# An antibody Fv against a NIPSNAP domain-containing protein

The surface this antibody covers, on a NIPSNAP domain-containing protein from Pseudomonadota, is a helical stretch rich in charged side chains, bordered by a partly hydrophobic strand. All structures and outcomes here are model-based predictions, untested by experiment.

Target: MTRLVEIRTYRLKPGVAEAFHHAVHTVAVPMLKSRNMDVVAYGHSDHEEATYYLIRSYASRAALEAEQDAFYGSSEWKNGPRAELVDRIETYMNTLIWLSEDAIISMRELNKA

Starting design: VH: EVQLVESGGVLVKPGGSLKLSCAASGFLFGQFPMSWVRQTPEKRLEWVATIGTLGVLTYYTDDVKGRFTVSRDNARNNLFLQMSHLRSEDTGIYYCSRIGLWDALDFWGRGTTLTVSS VL: DIQMTQSPTSLSVSVGETVTITCRISENIYNDLAWYQQKEGKSPQLLVYAASSLADGVPSRFSGSGSGTQYSLKINSLQSEDFGNYYCQHLNKGIITFGGGTKVEIK

In silico complex, binder last:
Amino acid sequence: MTRLVEIRTYRLKPGVAEAFHHAVHTVAVPMLKSRNMDVVAYGHSDHEEATYYLIRSYASRAALEAEQDAFYGSSEWKNGPRAELVDRIETYMNTLIWLSEDAIISMRELNKA
Amino acid sequence: EVQLVESGGVLVKPGGSLKLSCAASGFLFGQFPMSWVRQTPEKRLEWVATIGTLGVLTYYTDDVKGRFTVSRDNARNNLFLQMSHLRSEDTGIYYCSRIGLWDALDFWGRGTTLTVSS
Amino acid sequence: DIQMTQSPTSLSVSVGETVTITCRISENIYNDLAWYQQKEGKSPQLLVYAASSLADGVPSRFSGSGSGTQYSLKINSLQSEDFGNYYCQHLNKGIITFGGGTKVEIK
């Protein structure tokens, strides 16, 4: 059984990585989870540059588009964390891969304390 | 550099059909939602259609529903607008545009001119 | 349906004057508004996004402001290259709405 995994990577503006992470961790991720979106893992990348990752999973390409359209089109996102997150992004890239549920379970370990 | 180049606009009789194309380069095309916007002879901008990054989710302005279909080929960096049952009010310059992170149309093509006339 | 009313429809002005264009929207759009400039014979170009942020390379004589249901684009000390058409725009869940446009022409 496989799911569609989005690996989103960001290049951030200089000097903003800690503030970006704080907003992702305390505001954006809880908001995503409250809409039953599957946030697999997120955090700083192991790079000298200010880079960051967000990994999410979906049932299908159609589910990805519908869930993201509903979330990013919502007033909660637009009136909440959007400005402070998006202002800190220089560029981003999404990579889409199909992974087994076991592979995804292993990826969730990236954020366990 | 980001480039969007529309093509396919011609003179067509009312009731006719036509397919417009938009060739994208200089950016990762499949990462961005795209739209078609037309400009009337009176210089009004009218949104026509929007398509999601993967080509599944589409939106259309009401007066083109059932007549126009937007699609994309991410492997070849092309956006398309298939048009049928063309009317004189469809006359205009058709632009493809990229939707950026702030829901703004941050890049526009050069446009292709469609004329629907007897 | 979101309705966007842009005013004035046209302006006849001299170089050096200050111009204000207004966009009124039928509901609160939370500063999710863009402004575009279209010079004669060219494609539209993004000027302002998120109500008040200038796109890269846009001169500082342009500024966007507003909130809620009313937004404005101001051109301080208009230059000869600023003549053309201006449009406001909002996007909501894939649906795009434009204002009717404002033609700014030389007096």

Numbering runs sequentially along each chain, not by an antibody scheme, and residues without a chain label belong to the target. Initially, CDR-H1 lies against Met93 and Asn94, CDR-H2 surrounds Glu65 and reaches Asp69, and CDR-H3 covers Arg82, Ala83, Val86, Asp87 and Tyr92. The light chain meets the stretch from Gly73 to Arg82.

## 1. Heavy-chain G55F

With G55F in CDR-H2, the design ranks far lower. Heavy-chain Gly55 hydrogen-bonds to Glu65 through its backbone, whereas the mutant has no reliable docked structure. The loop may need glycine's flexibility or small size here.

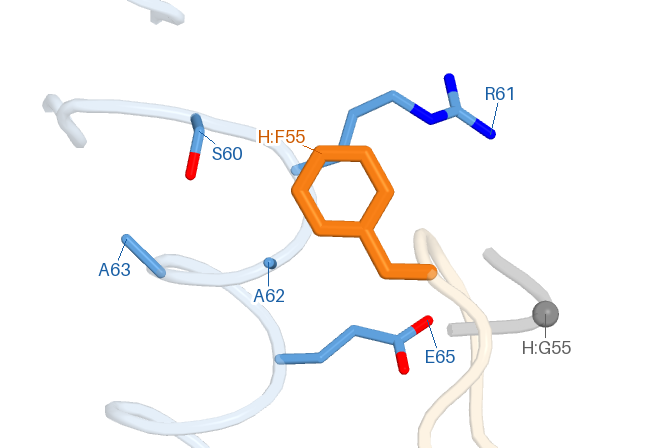
Heavy-chain G55F overlaid on the earlier pose near Arg61, Ala62 and Glu65, with the old side chain gray, the new one orange and target residues blue. Throughout, dashed lines are the polar contacts of just the one model drawn; the discussion ignores those that don't recur across predictions.

## 2. Heavy-chain F32L

F32L in CDR-H1 leaves the ranking essentially unchanged. Both side chains only graze Tyr92, so the ring seems dispensable. Heavy-chain Tyr59 gains packing against Asp69, but the starting design remains the running best.

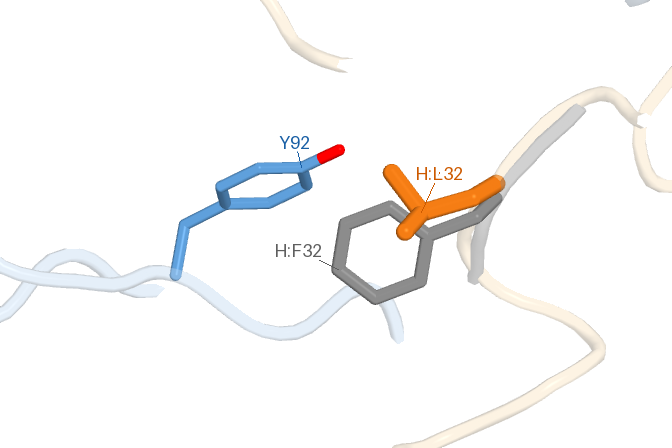
Heavy-chain F32L beside Tyr92.

## 3. Heavy-chain L54A/L101F with light-chain Y30F

Predicted affinity decreases sharply with L54A/L101F/Y30F. Heavy-chain Ala54 retains Arg61 and Glu65 but cannot reach Leu96 as leucine does. Heavy-chain Phe101 adds Ile89 to its neighbours Val86 and Tyr92, light-chain Phe30 loses Ser75, and the backbone hydrogen bond from light-chain Leu91 to Lys78 disappears. Lost hydrophobic packing is a plausible cause, though no mutation is isolated.

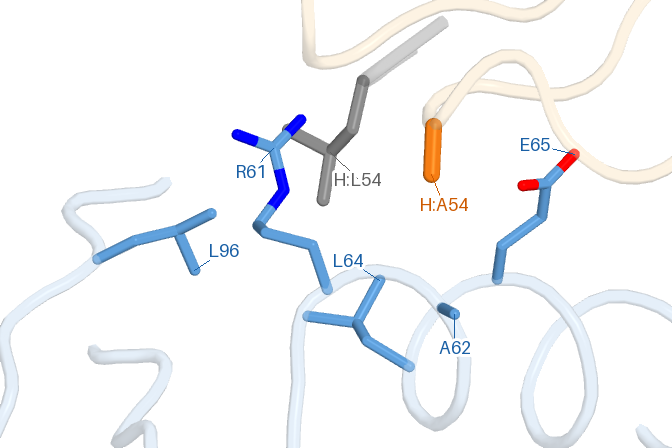
Heavy-chain L54A among Arg61, Leu64, Glu65 and Leu96.

## 4. Heavy-chain L54N

L54N alone makes the modelled interaction much weaker. Asparagine keeps the Arg61 and Glu65 contacts but misses Leu96, suggesting that a short polar group serves this hydrophobic spot poorly. Lys78 also switches its hydrogen bond from light-chain Leu91 to light-chain Asn92.

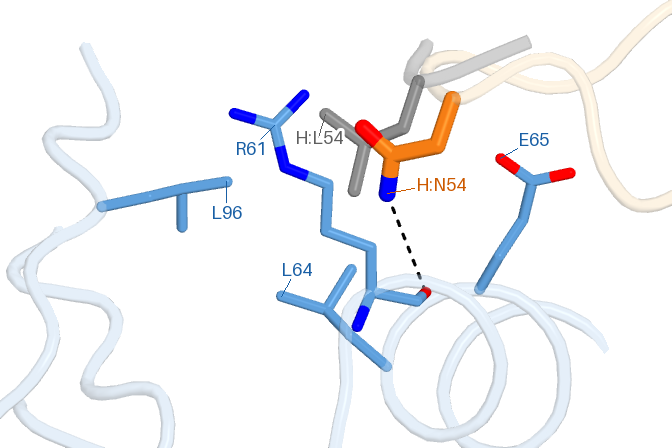
Heavy-chain L54N with Arg61, Glu65 and Leu96.

## 5. Heavy-chain Q31G/F32S/L101F

The Q31G/F32S/L101F design is far inferior by the score, and its placement on the target is uncertain. Glycine removes the side chain with which heavy-chain Gln31 packs against Met93 and hydrogen-bonds to Asn94. Serine strips hydrophobic bulk next door, and phenylalanine adds bulk near Val86. Any of these could contribute.

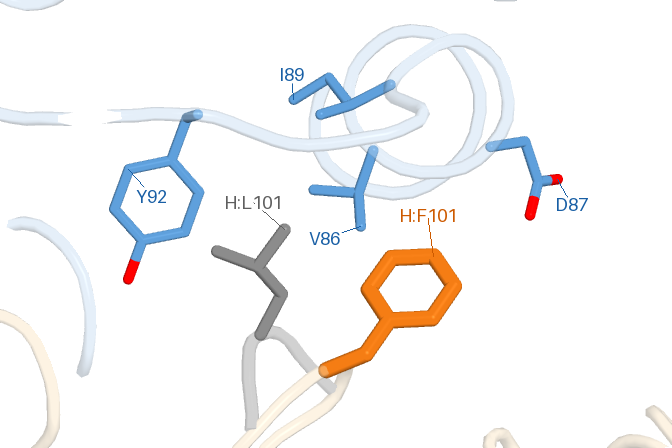
Heavy-chain L101F superimposed on the earlier pose, near Val86, Ile89 and Tyr92.

## 6. Heavy-chain Q31F/L57H with light-chain Y30Q

Q31F/L57H/Y30Q ranks much lower, with no dependable model of the complex. Phenylalanine cannot reproduce the amide hydrogen bonds of heavy-chain Gln31. The other mutations replace heavy-chain Leu57, which rests on Glu65 and Asp69, and light-chain Tyr30, which rests on Ser75 and Asn79. Their effects cannot be separated.

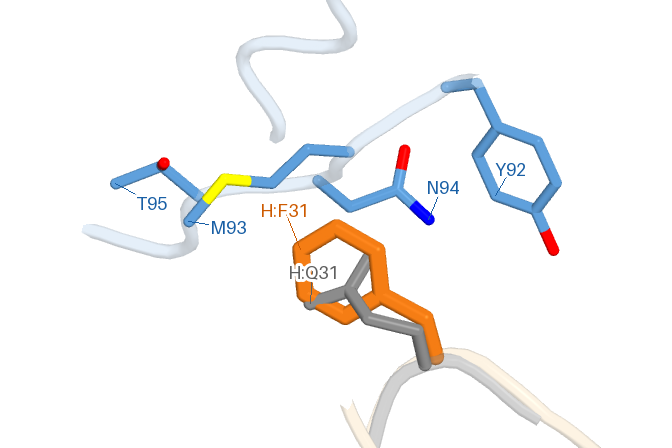
Heavy-chain Q31F laid onto the earlier pose beside Tyr92, Met93 and Asn94.

## 7. Heavy-chain L54V

Predicted affinity decreases steeply with L54V. Valine is hydrophobic but one carbon shorter than leucine, and the only contact lost is with Leu96. Together with the alanine and asparagine designs, this suggests that the position needs reach as well as hydrophobicity.

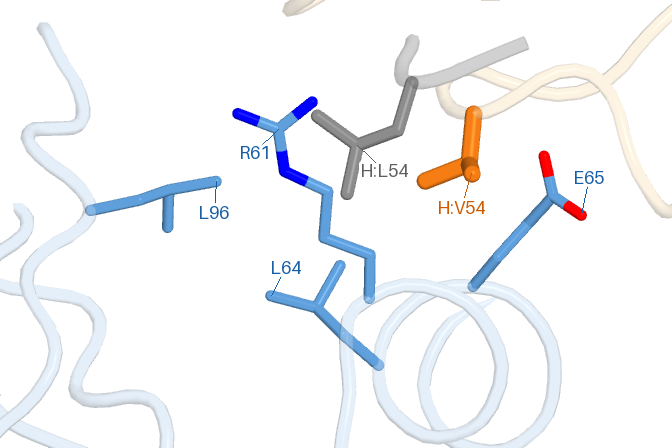
Heavy-chain L54V with Arg61, Glu65 and Leu96.

## 8. Light-chain D32W

The modelled interaction gets far weaker with D32W in CDR-L1. Aspartate forms salt bridges with Lys78 and Arg82, while tryptophan merely lies against Arg82. Heavy-chain Trp102 loses its own Arg82 packing, Lys78 again trades light-chain Leu91 for light-chain Asn92, and heavy-chain Gln31 loses a hydrogen bond to Asn94. A bulky neutral ring apparently cannot replace negative charge at this basic patch.

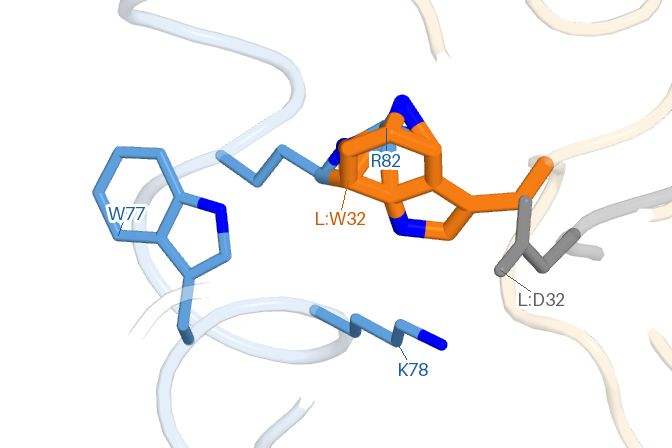
Light-chain D32W near Trp77, Lys78 and Arg82.

## 9. Light-chain K93E

K93E in CDR-L3 ranks about level with the running best and is not kept. Lysine packs against Gly73, whereas glutamate sits near the like-charged Asp69, and heavy-chain Thr53 loses its backbone hydrogen bond to Glu65. The expected repulsion costs little, perhaps because solvent screens it.

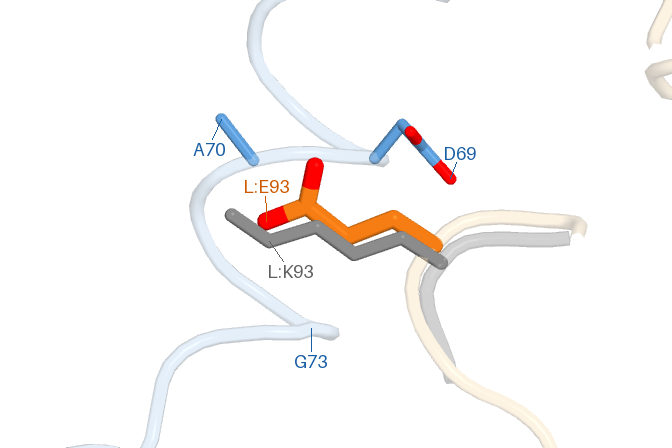
Light-chain K93E near Asp69, Ala70 and Gly73.

## 10. Heavy-chain L54Y

L54Y is superior by the score and becomes the running best. Tyrosine preserves the Leu96 packing and the Glu65 contacts, and exchanges Arg61 for Leu64. Heavy-chain Val56 picks up Arg61, although heavy-chain Thr53 loses its hydrogen bond to Glu65. The ring probably helps by covering the hydrophobic surface formed by Leu64 and Leu96.

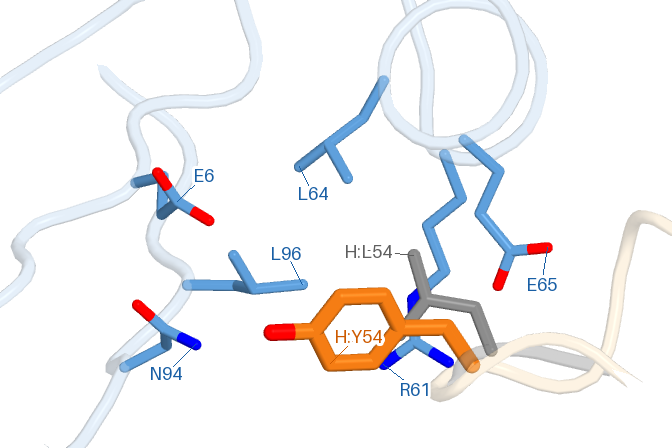
Heavy-chain L54Y among Arg61, Leu64, Glu65 and Leu96.

## 11. Heavy-chain T53K/Y54E/V56Y

Against the new running best, T53K/Y54E/V56Y ranks far lower. No trustworthy pose emerges, so explanations are tentative. Glutamate puts a negative charge where tyrosine meets Leu64, Leu96 and the acidic Glu65. The larger lysine and tyrosine on either side may also crowd the loop.

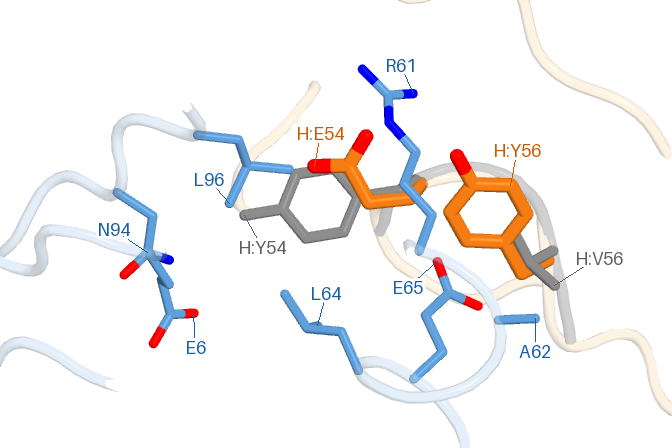
Heavy-chain Y54E/V56Y overlaid on the earlier pose, near Arg61, Ala62, Glu65 and Leu96.

## 12. Heavy-chain T53V/Y54V with light-chain K93R

T53V/Y54V/K93R decreases predicted affinity greatly. Heavy-chain Val53 gains packing and a backbone hydrogen bond at Glu65, and light-chain Arg93 adds a salt bridge with Asp69 and packing on Ala70. However, heavy-chain Val54 reaches neither Leu64 nor Leu96, and heavy-chain Val56 loses its packing on Arg61, Ala62 and Glu65. Given design 7, valine at heavy-chain position 54 is the likeliest cause.

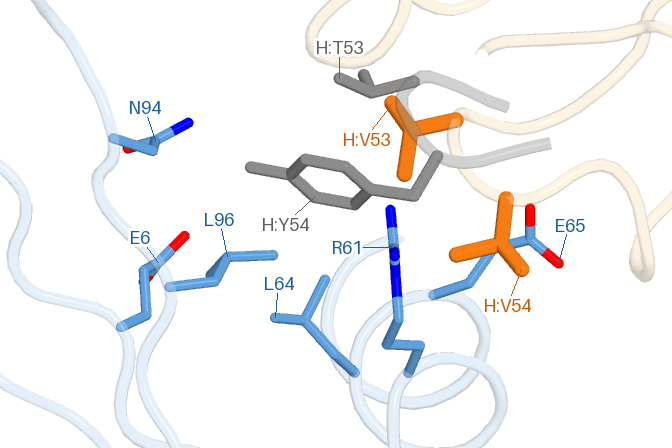
Heavy-chain T53V/Y54V with Arg61, Leu64, Glu65 and Leu96.

## 13. Heavy-chain G52T

G52T makes no appreciable difference and is not carried forward. Threonine hydrogen-bonds to Glu65, which glycine only brushes, and heavy-chain Thr53 regains its backbone bond. Meanwhile heavy-chain Gly55 and Leu57 lose theirs, and heavy-chain Trp102 slips off Asp87. The gains and losses appear to cancel.

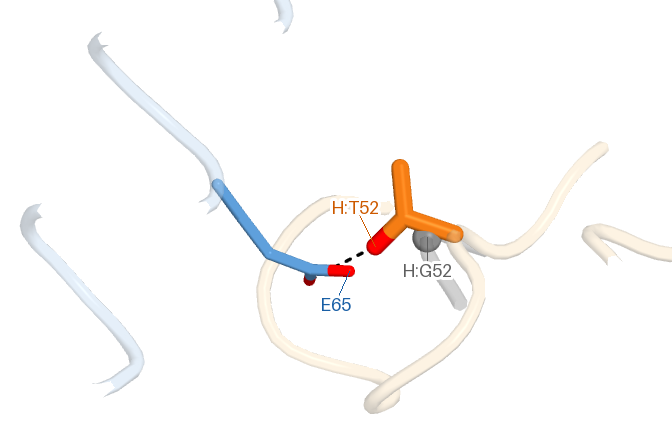
Heavy-chain G52T beside Glu65.

## 14. Heavy-chain Y59H

With Y59H the modelled interaction stays about as strong, and the running best stands. Tyrosine hydrogen-bonds to Asp69, while the shorter histidine makes only slight contact. That bond evidently contributes little in the model.

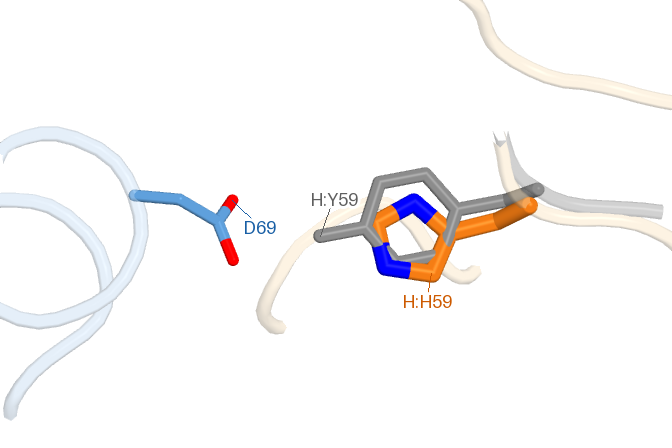
Heavy-chain Y59H beside Asp69.

## 15. Heavy-chain P33K/G52A/Y54L

Predicted affinity increases with P33K/G52A/Y54L, and the running best takes on all these mutations. Heavy-chain Ala52 packs against Glu65, and the restored heavy-chain Leu54 trades Leu64 for Arg61 while keeping Leu96. Heavy-chain position 33 has no persistent target contact before or after. Elsewhere in that chain, Tyr59 gains packing on Asp69, Gln31 loses a hydrogen bond to Asn94, and Val56 loses packing on Arg61 and Glu65.

Since leucine alone ranks below tyrosine, the gain presumably involves P33K, G52A or both. Alanine may fill a small gap without disturbing the loop's backbone bonds.

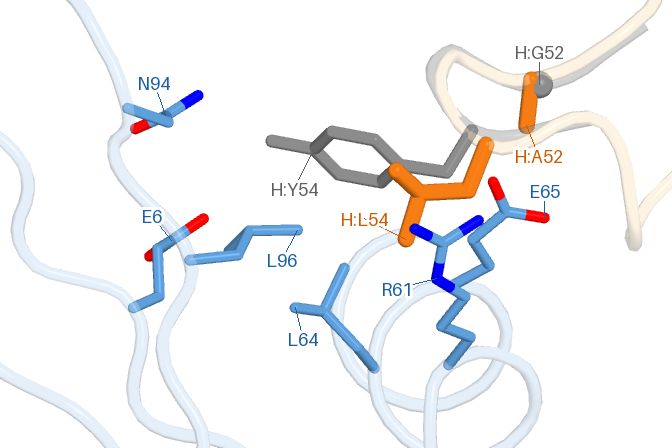
Heavy-chain G52A/Y54L with Arg61, Leu64, Glu65 and Leu96.

## 16. Heavy-chain L28K/Q31G with light-chain K93Y

L28K/Q31G/K93Y is markedly inferior by the score. Heavy-chain Lys28 only skims Met93, where leucine packs, and heavy-chain Gly31 gives up Met93 and Asn94 for a backbone hydrogen bond to Tyr92. Light-chain Tyr93 spreads over Asp69, Ala70 and Gly73, and new heavy-chain contacts form with Leu64, Lys78 and Asp87. These gains do not compensate, possibly because the hold on the strand matters more.

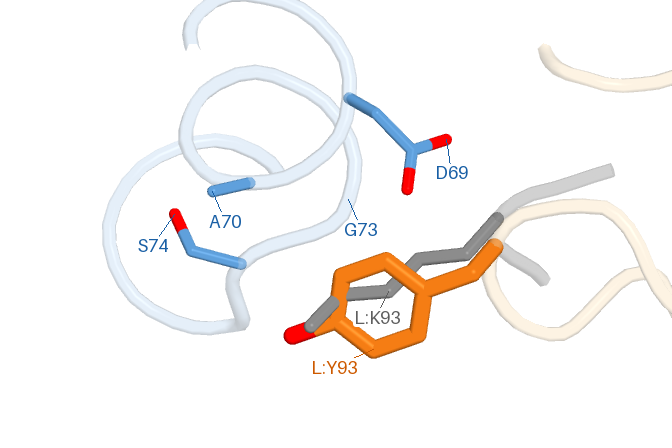
Light-chain K93Y near Asp69, Ala70 and Gly73.

## 17. Heavy-chain V56I/G100D

The modelled interaction gets stronger with V56I/G100D, and both mutations are kept. Heavy-chain Ile56 extends valine's packing from Ala62 to Arg61 and Glu65. Heavy-chain Gln31 shifts its packing from Asn94 to Tyr92 and hydrogen-bonds to the Tyr92 backbone, while heavy-chain Trp102 regains Asp87. Isoleucine's extra carbon offers a plausible explanation. Heavy-chain Asp100 in CDR-H3, like the glycine it replaces, has no lasting target contact, but an indirect contribution cannot be excluded.

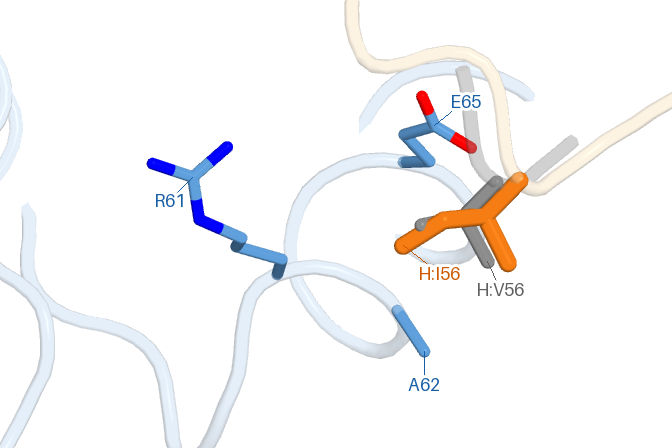
Heavy-chain V56I with Arg61, Ala62 and Glu65.

## The resulting antibody

Design 17 is the best overall, ranking far higher than the start, with a confidently predicted interface. Its net mutations are heavy-chain P33K/G52A/V56I/G100D.

Final design: VH: EVQLVESGGVLVKPGGSLKLSCAASGFLFGQFKMSWVRQTPEKRLEWVATIATLGILTYYTDDVKGRFTVSRDNARNNLFLQMSHLRSEDTGIYYCSRIDLWDALDFWGRGTTLTVSS VL: DIQMTQSPTSLSVSVGETVTITCRISENIYNDLAWYQQKEGKSPQLLVYAASSLADGVPSRFSGSGSGTQYSLKINSLQSEDFGNYYCQHLNKGIITFGGGTKVEIK

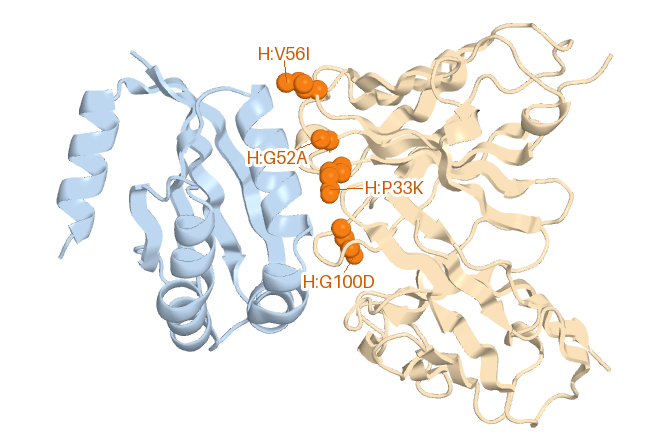
The final complex, with the target pale blue, the binder pale orange and side chains that differ from the start as orange spheres.

## What this target wants from a binder

The predictions favor a CDR-H2 backbone that hydrogen-bonds to Glu65 through heavy-chain positions 54 to 57, with glycine at 55. Heavy-chain position 54 needs a largely hydrophobic side chain that reaches Leu96, such as leucine or tyrosine. Heavy-chain Ala52 and Ile56 add close packing, although each improves the ranking only in combination with other mutations.

At Lys78 and Arg82, the models favor negative charge, supplied by light-chain Asp32 and the unvaried heavy-chain Asp103. Heavy-chain Leu101 and Trp102 cover the region around Val86, and heavy-chain Leu28 and Gln31 hold the strand through packing and amide hydrogen bonds. Their individual contributions are not isolated.

Heavy-chain positions 32 and 59 and light-chain position 93 tolerate the single mutations tried. The predictions argue against short or polar replacements such as valine and asparagine at heavy-chain 54, bulk at heavy-chain 55, an aromatic ring in place of light-chain Asp32 and, less certainly, losing heavy-chain Gln31.